Q: What stands out at this site on the YbhB/YbcL family Raf kinase inhibitor-like protein from Halobacteriales?

A: A phenylalanine on a target loop, next to a stretch of strands and a helix.

Q: The target sequence is: MRRRHFVQTLGVSALVGNAGCIGQSDDTTSTFDVSSPAFSSGGELPSRFTCDGNGVSPPFVIERVPEPTAALAVTAEYDGGVFSQPVFWTLWNVPPETERIPAGLPREPALDTLGGARQGTQPPNEPGYEPPCPPAGQPYEHRFQVYALGEKLSIEGETEQEEASETIANALIASTRITVDYTHPAETES

The starting design, an 84-residue minibinder, is: GFFTLEELDQSIKKIEEAYKESGDEYLLKVLRKAEEAKEMVLSGTFTKELNRELARYLYWQARYNPALQKYRPFFKRLFKKYGQ

Computed backbone of the complex, before any changes:
């Protein structure tokens, strides 16, 4: 009623949430709504999240999570060459009710402040967000994938990204991605 | 060894089927990578290093994209053969 009274009337439509099942078009696309307040898909990755800046992890806003979701996960990678895709972040067991993942997560295997979420390792073997540092002088596509998991994962933090990724994939029920470009400067002068 | 043309054709077909079933436009990019590898094989420019990297790439895609979930065992076998 309140929403209906604001933009609609109570009459027919209090339960037009069933018309939210126009998710027929949503059923052909993800019902998993995630964004970043720091960048948009199709845009550029700000340097603060790269080796050219502070190198902190980006923030995410989770607005819609499909049912049934028991945990959230994030991976990050970039196209590094013909077939190369360096992975620079794995994060899992984020609580499904999480509304925001803050920027600048500590580089620790376990994140008590994020409901006990865990972070994996990738070369050179530090846990957490490794700021991307692609070869200089040309743009590379960076992808942040966010996953809805049907179960919490039992793997420990510091699990290597290959194992963490396989475990994420086995529990996966939905995913969405934010894709941005980044050009590491070729020199200090442009 | 190297990917055979049959293995490349099977990879391409599975990615095409996943695209048709899911509508995930990102799979068109994965498909183009597999087609590019086939062209390199046919032209004699496919190196041992590219062969290993392709196997790793396709298995990464199969792990991270739900649309490829049913083909994950196939790509895992190629990764074991060529991507180690």
């Amino acid at each position: 009623m309140r929403r209906r009274h604001f933009v609609q009337t109570l009459g027919v439509s209090a339960l037009v949430g069933n018309a939210g099942c126009i998710g027929q078009s949503d059923d052909t696309t993800s019902t998993f709504d995630v964004s970043s307040p720091a960048f948009s898909s199709g845009g550029e990755l700000p340097s603060r999240f790269t080796c050219d800046g502070n190198g902190v992890s980006p923030p995410f806003v989770i607005e819609r999570v499909p049912e049934p979701t028991a945990a959230l996960a994030v991976t990050a990678e970039y196209d590094g060459g013909v077939f190369s895709q360096p992975v620079f972040w794995t994060l899992w067991n984020v609580p499904p009710e999480t509304e925001r993942i803050p920027a600048g997560l500590p580089r620790e295997p376990a994140l008590d402040t994020l409901g006990g979420a865990r972070q994996g390792t990738q070369p050179p073997n530090e846990p957490g967000y490794e700021p991307p540092c692609p070869p200089a002088g040309q743009p590379y596509e960076h992808r942040f994938q966010v996953y809805a998991l049907g179960e919490k994962l039992s793997i420990e933090g510091e699990t290597e990204q290959e194992e963490a990724s396989e475990t994420i994939a086995n529990a996966l029920i939905a995913s969405t991605r934010i894709t941005v470009d980044y050009t590491h400067p070729a020199e200090t002068e442009s | 060894g190297f990917f055979t043309l049959e293995e490349l054709d099977q990879s391409i077909k599975k990615i095409e089927e996943a695209y048709k079933e899911s509508g995930d436009e990102y799979l068109l990019k994965v498909l183009r990578k597999a087609e590019e590898a086939k062209e390199m094989v046919l032209s004699g420019t496919f190196t041992k290093e590219l062969n290993r990297e392709l196997a790793r790439y396709l298995y990464w895609q199969a792990r991270y994209n739900p649309a490829l979930q049913k083909y994950r065992p196939f790509f895992k076998r190629l990764f074991k053969k060529y991507g180690q």

How are its mutants judged?

A: Each is compared with the best design so far. All structures and outcomes are computed, not measured.

Q: Binder Pro66 rests against target Leu172. Is binding lower or higher after P66L?

A: Much lower, by prediction. No reliable bound arrangement emerges. Proline's compact, rigid ring may suit this spot in the binder's fourth helix better than leucine does.

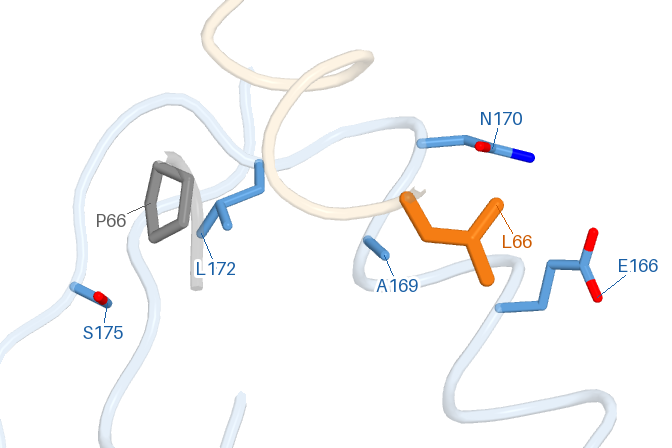
P66L is overlaid on the earlier pose near target Leu172 and Ser175, with the old side chain gray, the new one orange and target residues blue. Throughout, dashed lines are the polar contacts of just the one model drawn; a bond that most other predictions lack is treated as absent in the text.

Q: Binder Lys29 forms salt bridges with target Asp79 and Glu141, while binder Lys76 grazes target Glu166. Does binding get worse or better with K29A/K76R?

A: Far worse, the predictions say, and the binder's placement is uncertain. Alanine cannot form those bridges, which is the likelier cause, though the changes are not separated.

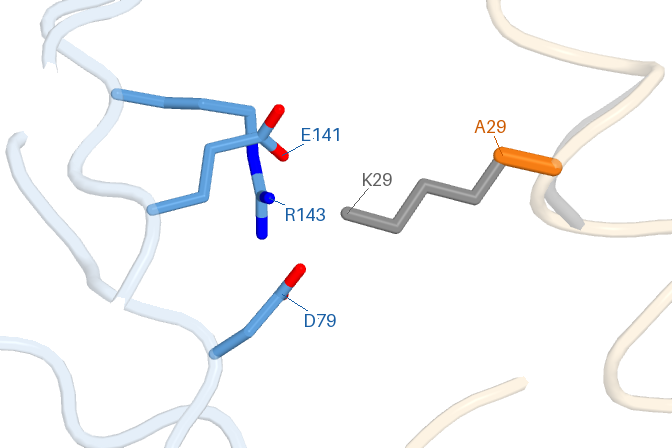
K29A is overlaid on the earlier pose beside target Asp79, Glu141 and Arg143.

Q: Binder Tyr26 lies against target Arg143 and Arg177, hydrogen bonding to the former. Binder Lys33 and Phe46 touch that loop phenylalanine, Phe83, and Lys33 also bonds to the target's Val82 backbone. Would Y26I/K33R/F46H make the complex more or less stable?

A: Much less stable, as modelled, with no trustworthy structure. Two contact patches are altered together, so no single change can be blamed.

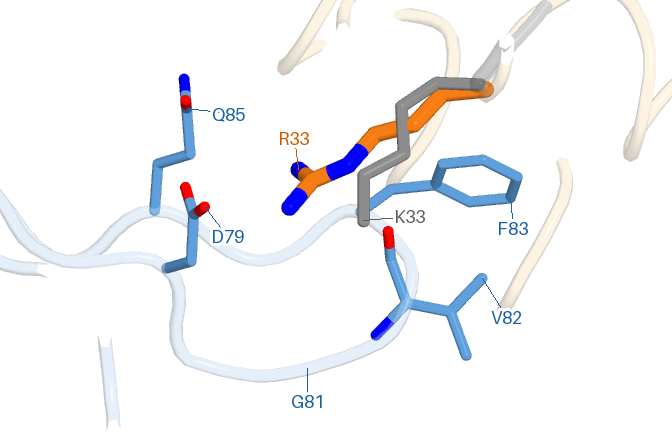
K33R is overlaid on the earlier pose near target Asp79, Val82 and Phe83.

Q: Y26Q replaces only that tyrosine beside the two target arginines. Gain, loss or no change?

A: A large predicted loss, leaving no dependable contacts to inspect. Glutamine can still hydrogen bond, so the missing feature is probably the broad ring against the arginines.

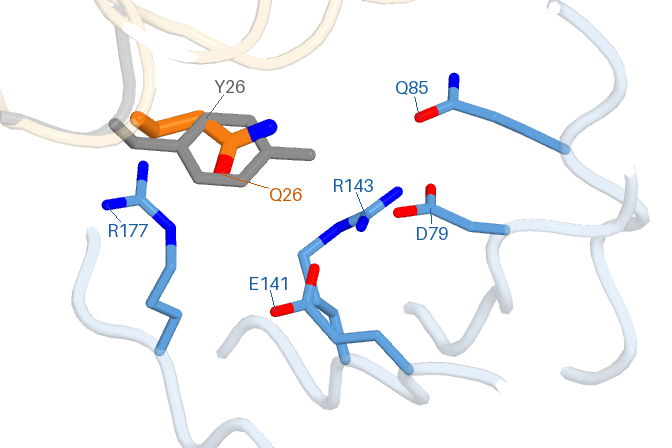
Y26Q is overlaid on the earlier pose beside target Arg143 and Arg177.

Q: D24L/Y26F/E53L keeps a ring there, while replacing binder Asp24, salt-bridged to target Arg177, and binder Glu53, which touches target Phe83. Is binding lower or higher?

A: Predicted binding is much lower, and no convincing complex forms. Losing the salt bridge, the tyrosine hydroxyl or the glutamate could each contribute.

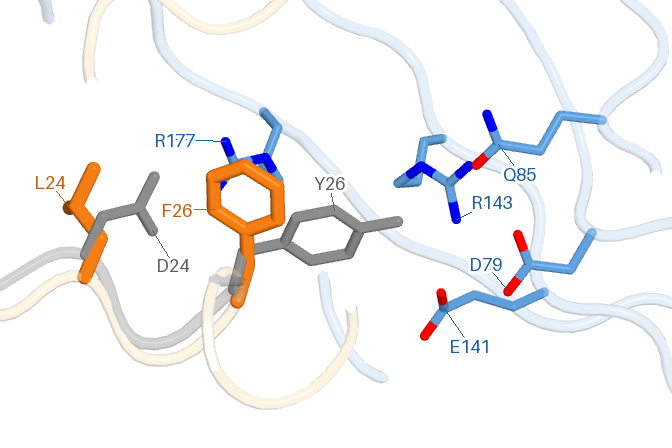
Y26F and D24L are overlaid on the earlier pose near target Arg143 and Arg177.

Q: Binder Glu36, in the second helix, has no lasting target contact. Does E36I make binding worse or better?

A: Far better, by prediction, and this mutant becomes the best design so far. Ile36 only brushes target Phe83, but binder Met40 now meets that ring too, while binder Tyr26 loses its hydrogen bond to target Arg143. Replacing a charge with hydrocarbon plausibly makes a better pocket for the phenylalanine.

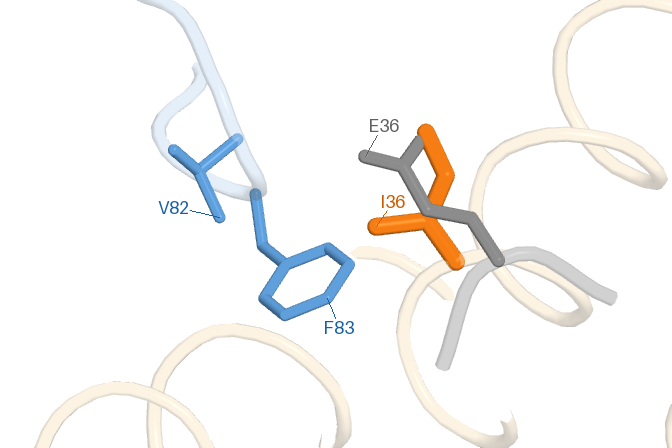
E36I is shown with target Val82 and Phe83.

Q: In that design, binder Arg63 hydrogen bonds to target Ser165 and touches Ala169. Binder Tyr64 contacts target Tyr147 and Ile168, with a backbone hydrogen bond to Gln145. Would R63Q/Y64L leave the complex more or less stable?

A: Much more stable, as computed, and both changes carry forward. Gln63 keeps those contacts and adds packing and a backbone hydrogen bond with target Glu166. Leu64 keeps the tyrosine's partners and adds target Ser165. Binder Ile36 settles against target Phe83, and binder Trp60 trades packing on target Glu77 for a hydrogen bond. Smaller side chains may seat the third helix better, though neither change can take sole credit.

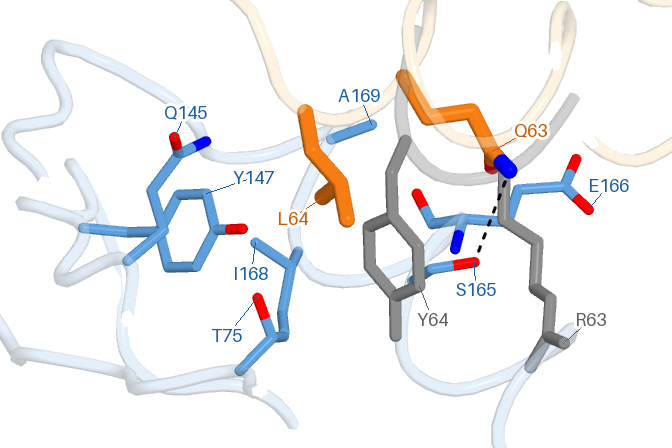
Y64L and R63Q are shown with target Tyr147, Ser165, Glu166 and Ile168.

Q: Binder Gln61 hydrogen bonds to target Gln85 and Arg143, and binder Pro66 now touches target Leu172, Ala174 and Ser175. Gain, loss or no change from Q61N/P66L?

A: A large computed loss, with no credible docking. P66L is already harmful alone in the starting design, so this says little about Asn61.

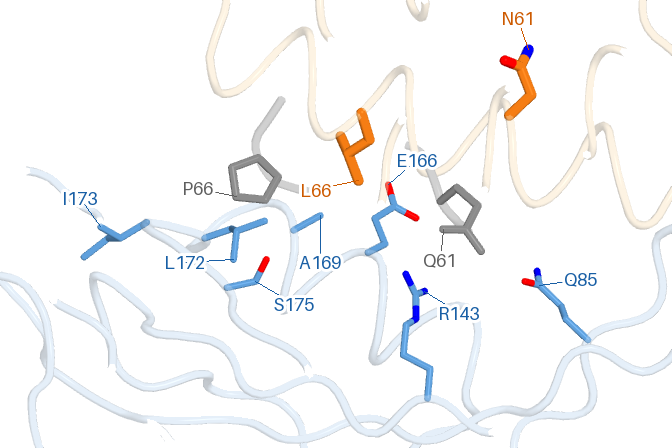
P66L and Q61N are overlaid on the earlier pose near target Gln85, Arg143 and Leu172.

Q: I36M/P66L replaces that proline along with the isoleucine against target Phe83. Is binding lower or higher?

A: Much lower in the prediction, which cannot place the binder reliably. Losing the proline could explain it, leaving methionine's effect unknown.

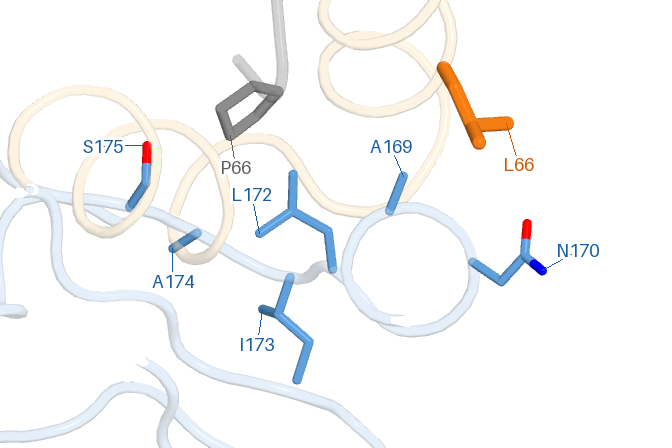
P66L is overlaid on the earlier pose near target Leu172, Ala174 and Ser175.

Q: Does P66L alone, at that same target patch around Leu172, make the best design so far bind worse or better?

A: Far worse, as predicted, again without a settled arrangement. The improvements elsewhere apparently cannot compensate for replacing the proline.

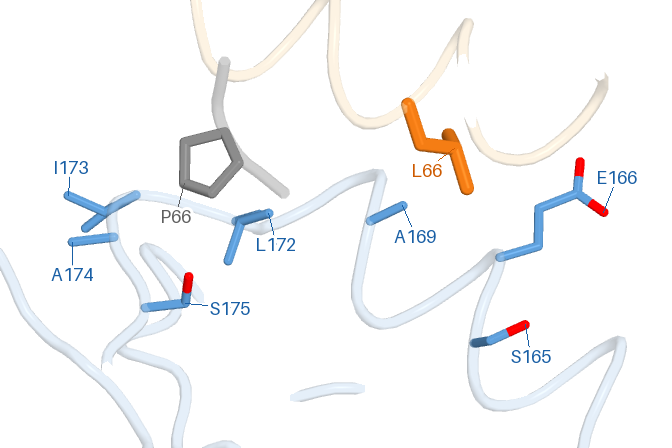
P66L is overlaid on the earlier pose among target Ala169, Leu172 and Ala174.

Q: Binder Trp60 touches target Thr75, Gln85, Val87, Gln161 and Ser165, and bonds to Glu77. Would replacing it and the proline, in W60R/P66L, make the complex more or less stable?

A: Much less stable, as modelled. Arg60 forms a salt bridge with target Glu77 and a hydrogen bond to Ser165, and Leu66 touches target Leu172 and Ala174. However, tryptophan's broad packing disappears, and binder Ile36 and Met40 leave target Phe83. Either change may contribute.

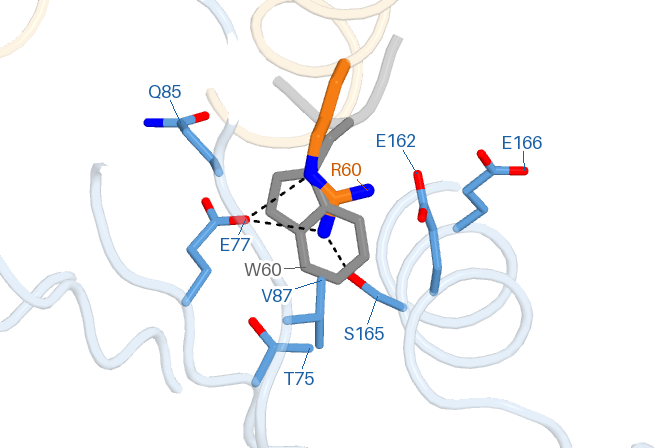
W60R is shown with target Thr75, Glu77, Val87 and Ser165.

Q: Binder Lys14 has no persistent target contact. Binder Gln61 bonds to target Gln85 and Arg143, and binder Leu64 touches target Tyr147, Ser165 and Ile168. Gain, loss or no change from K14Y/Q61N/L64G?

A: A predicted gain, and all three are kept. Tyr14 makes no steady contact either, and Asn61 preserves both hydrogen bonds. Gly64 gives up side-chain packing but keeps the backbone bond to target Gln145 and adds one to Ser175. Glycine may let the backbone approach the target's strands more closely, though its effect is not isolated.

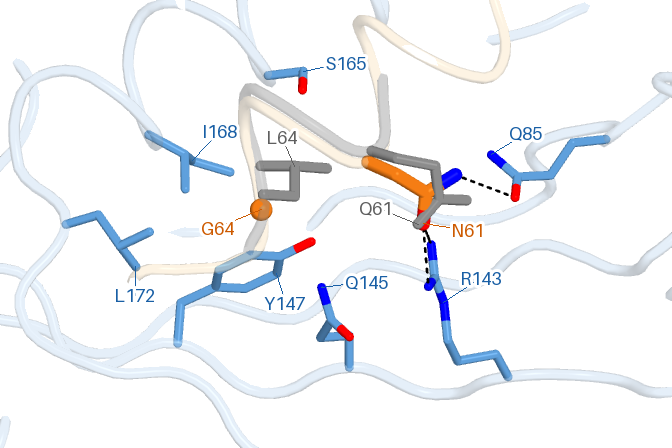
L64G and Q61N are shown with target Gln85, Arg143, Gln145 and Tyr147.

Q: W60R/G64F replaces that backbone-bonded glycine and the tryptophan, which now both packs against and bonds to target Glu77. Is the complex more or less stable?

A: Less stable, by prediction. Arg60 pairs with target Glu77 but loses the wider packing. Phe64 touches target Gln145 and Tyr147, keeping only the backbone bond to Ser175. Binder Ile36 also leaves target Phe83. A salt bridge may be poor compensation for tryptophan's surface, and the added bulk may shift the binder.

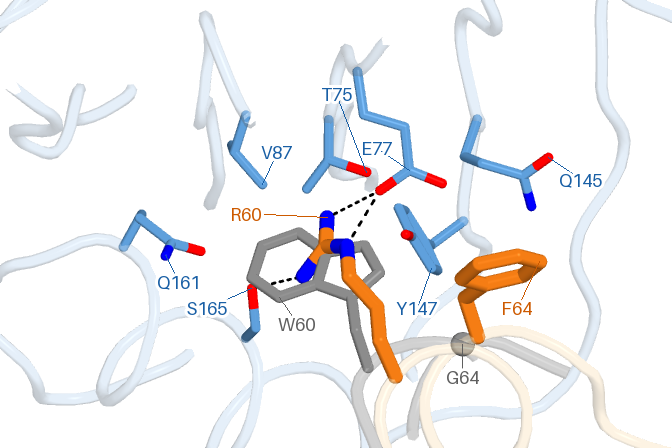
W60R and G64F are shown with target Glu77, Gln145 and Tyr147.

Q: Binder Asp24, on a loop, still pairs with target Arg177. Is binding lower or higher after D24R?

A: Much lower, as computed, with no well-defined complex. The likely reason is that an attractive pair becomes two neighboring positive charges.

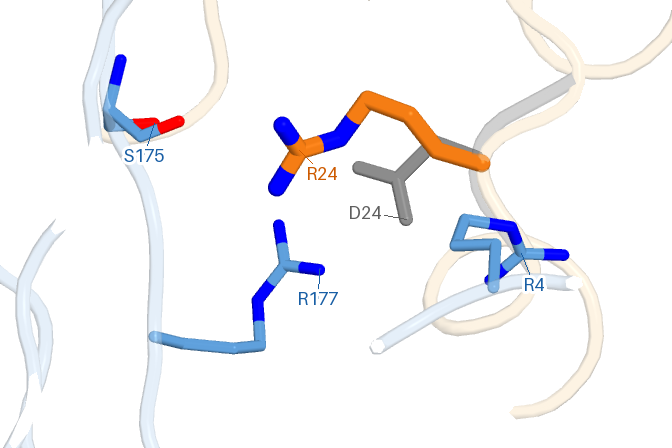
D24R is overlaid on the earlier pose near target Arg4, Ser175 and Arg177.

Q: Binder Lys29 bridges target Asp79 and Glu141, while binder Gln63 bonds to target Ser165 and touches Ala169. Does K29E/Q63L make binding worse or better?

A: Far worse, the predictions say. Glu29 loses both bridges and puts a negative charge near target Asp79. Leu63 lies against target Ser165, Glu166 and Ala169 without the hydrogen bond, and binder Ile36 and Met40 lose target Phe83. Charge reversal is a plausible cause, but leucine may share the blame.

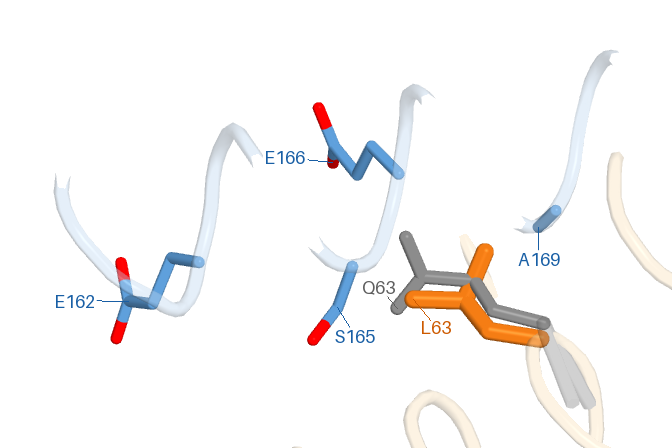
Q63L is shown with target Ser165, Glu166 and Ala169.

Q: Binder Tyr57 touches target Gln85, binder Arg72 touches target Ala169 and bonds to Asn170, and binder Asp24 has its salt bridge. Gain, loss or no change from D24H/Y57Q/R72K?

A: A large predicted loss, with the binding geometry unresolved. It fits a need for negative charge opposite target Arg177, although the other changes could matter too.

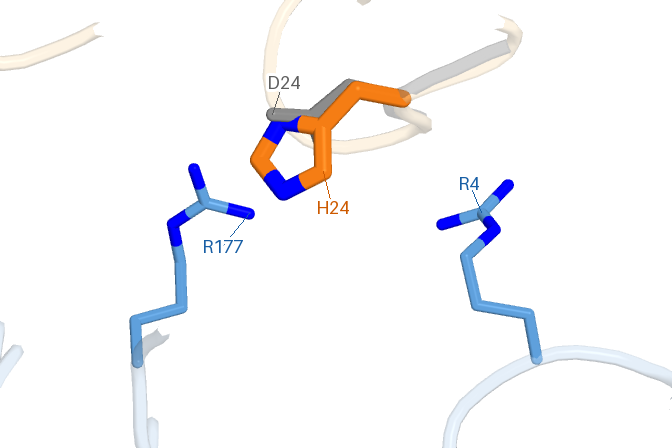
D24H is overlaid on the earlier pose near target Arg4 and Arg177.

Q: Y26V/K29R/Y57A replaces the tyrosine against the target arginines, the lysine between the target acids, and the tyrosine on target Gln85. Would the complex be more or less stable?

A: Much less stable, as modelled. Val26 touches both arginines but offers no hydrogen bond, and Ala57 still reaches target Gln85. Arg29 keeps the bridge to target Glu141, loses Asp79 and sits near the like-charged Arg143, which loses its bond to binder Asn61. Together these changes probably disrupt a closely fitted polar network.

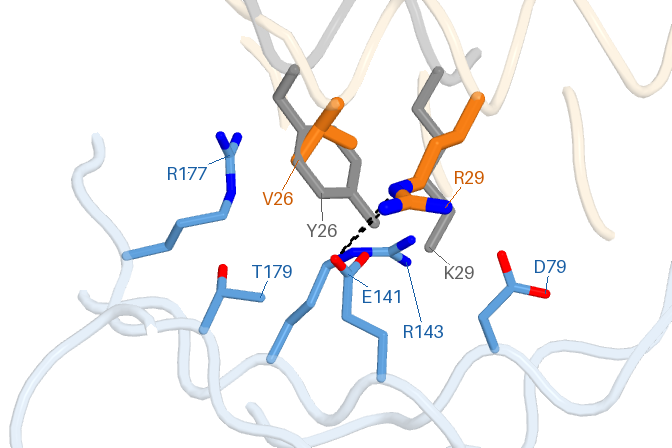
Y26V and K29R are shown with target Asp79, Glu141, Arg143 and Arg177.

Q: Which design ranks best overall?

A: The one carrying K14Y/E36I/Q61N/R63Q/Y64G, with a confidently modelled interface and far better predicted binding than the start. Its sequence is: GFFTLEELDQSIKYIEEAYKESGDEYLLKVLRKAEIAKEMVLSGTFTKELNRELARYLYWNAQGNPALQKYRPFFKRLFKKYGQ

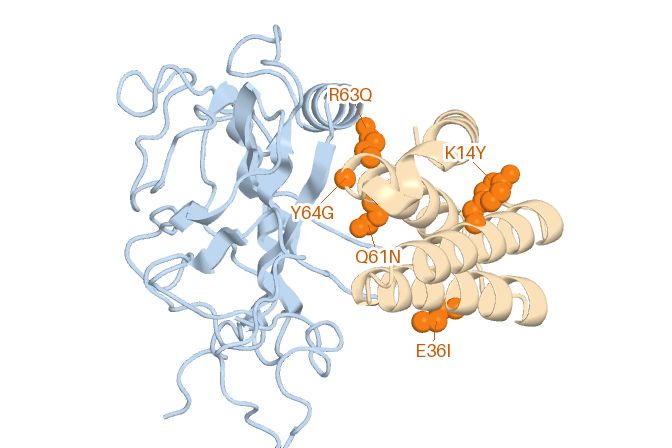
The whole final complex shows the target in pale blue and the binder in pale orange, with side chains that differ from the start as orange spheres.

Q: What does this target want from a binder?

A: The predictions favor a nonpolar pocket around target Phe83, lined by binder Ile36, Ala37, Met40, Phe46, Leu50 and Leu54. Isoleucine at 36 is the only improvement traced to a single change.

They also favor matched polar partners: binder Asp24 opposite target Arg177, binder Lys29 between target Asp79 and Glu141, and binder Tyr26 against the target's arginines. Along the third helix, the preferred combination is a broad Trp60, hydrogen-bonding Asn61 and Gln63, and a tiny Gly64, though that evidence comes from grouped changes. Binder Pro66 then rests on target Leu172 and Ala174.

The clearest things to avoid in the binder are leucine at 66, arginine at 24 and glutamine at 26. Less directly, the predictions also argue against replacing Lys29 or trading Trp60's packing for a salt bridge.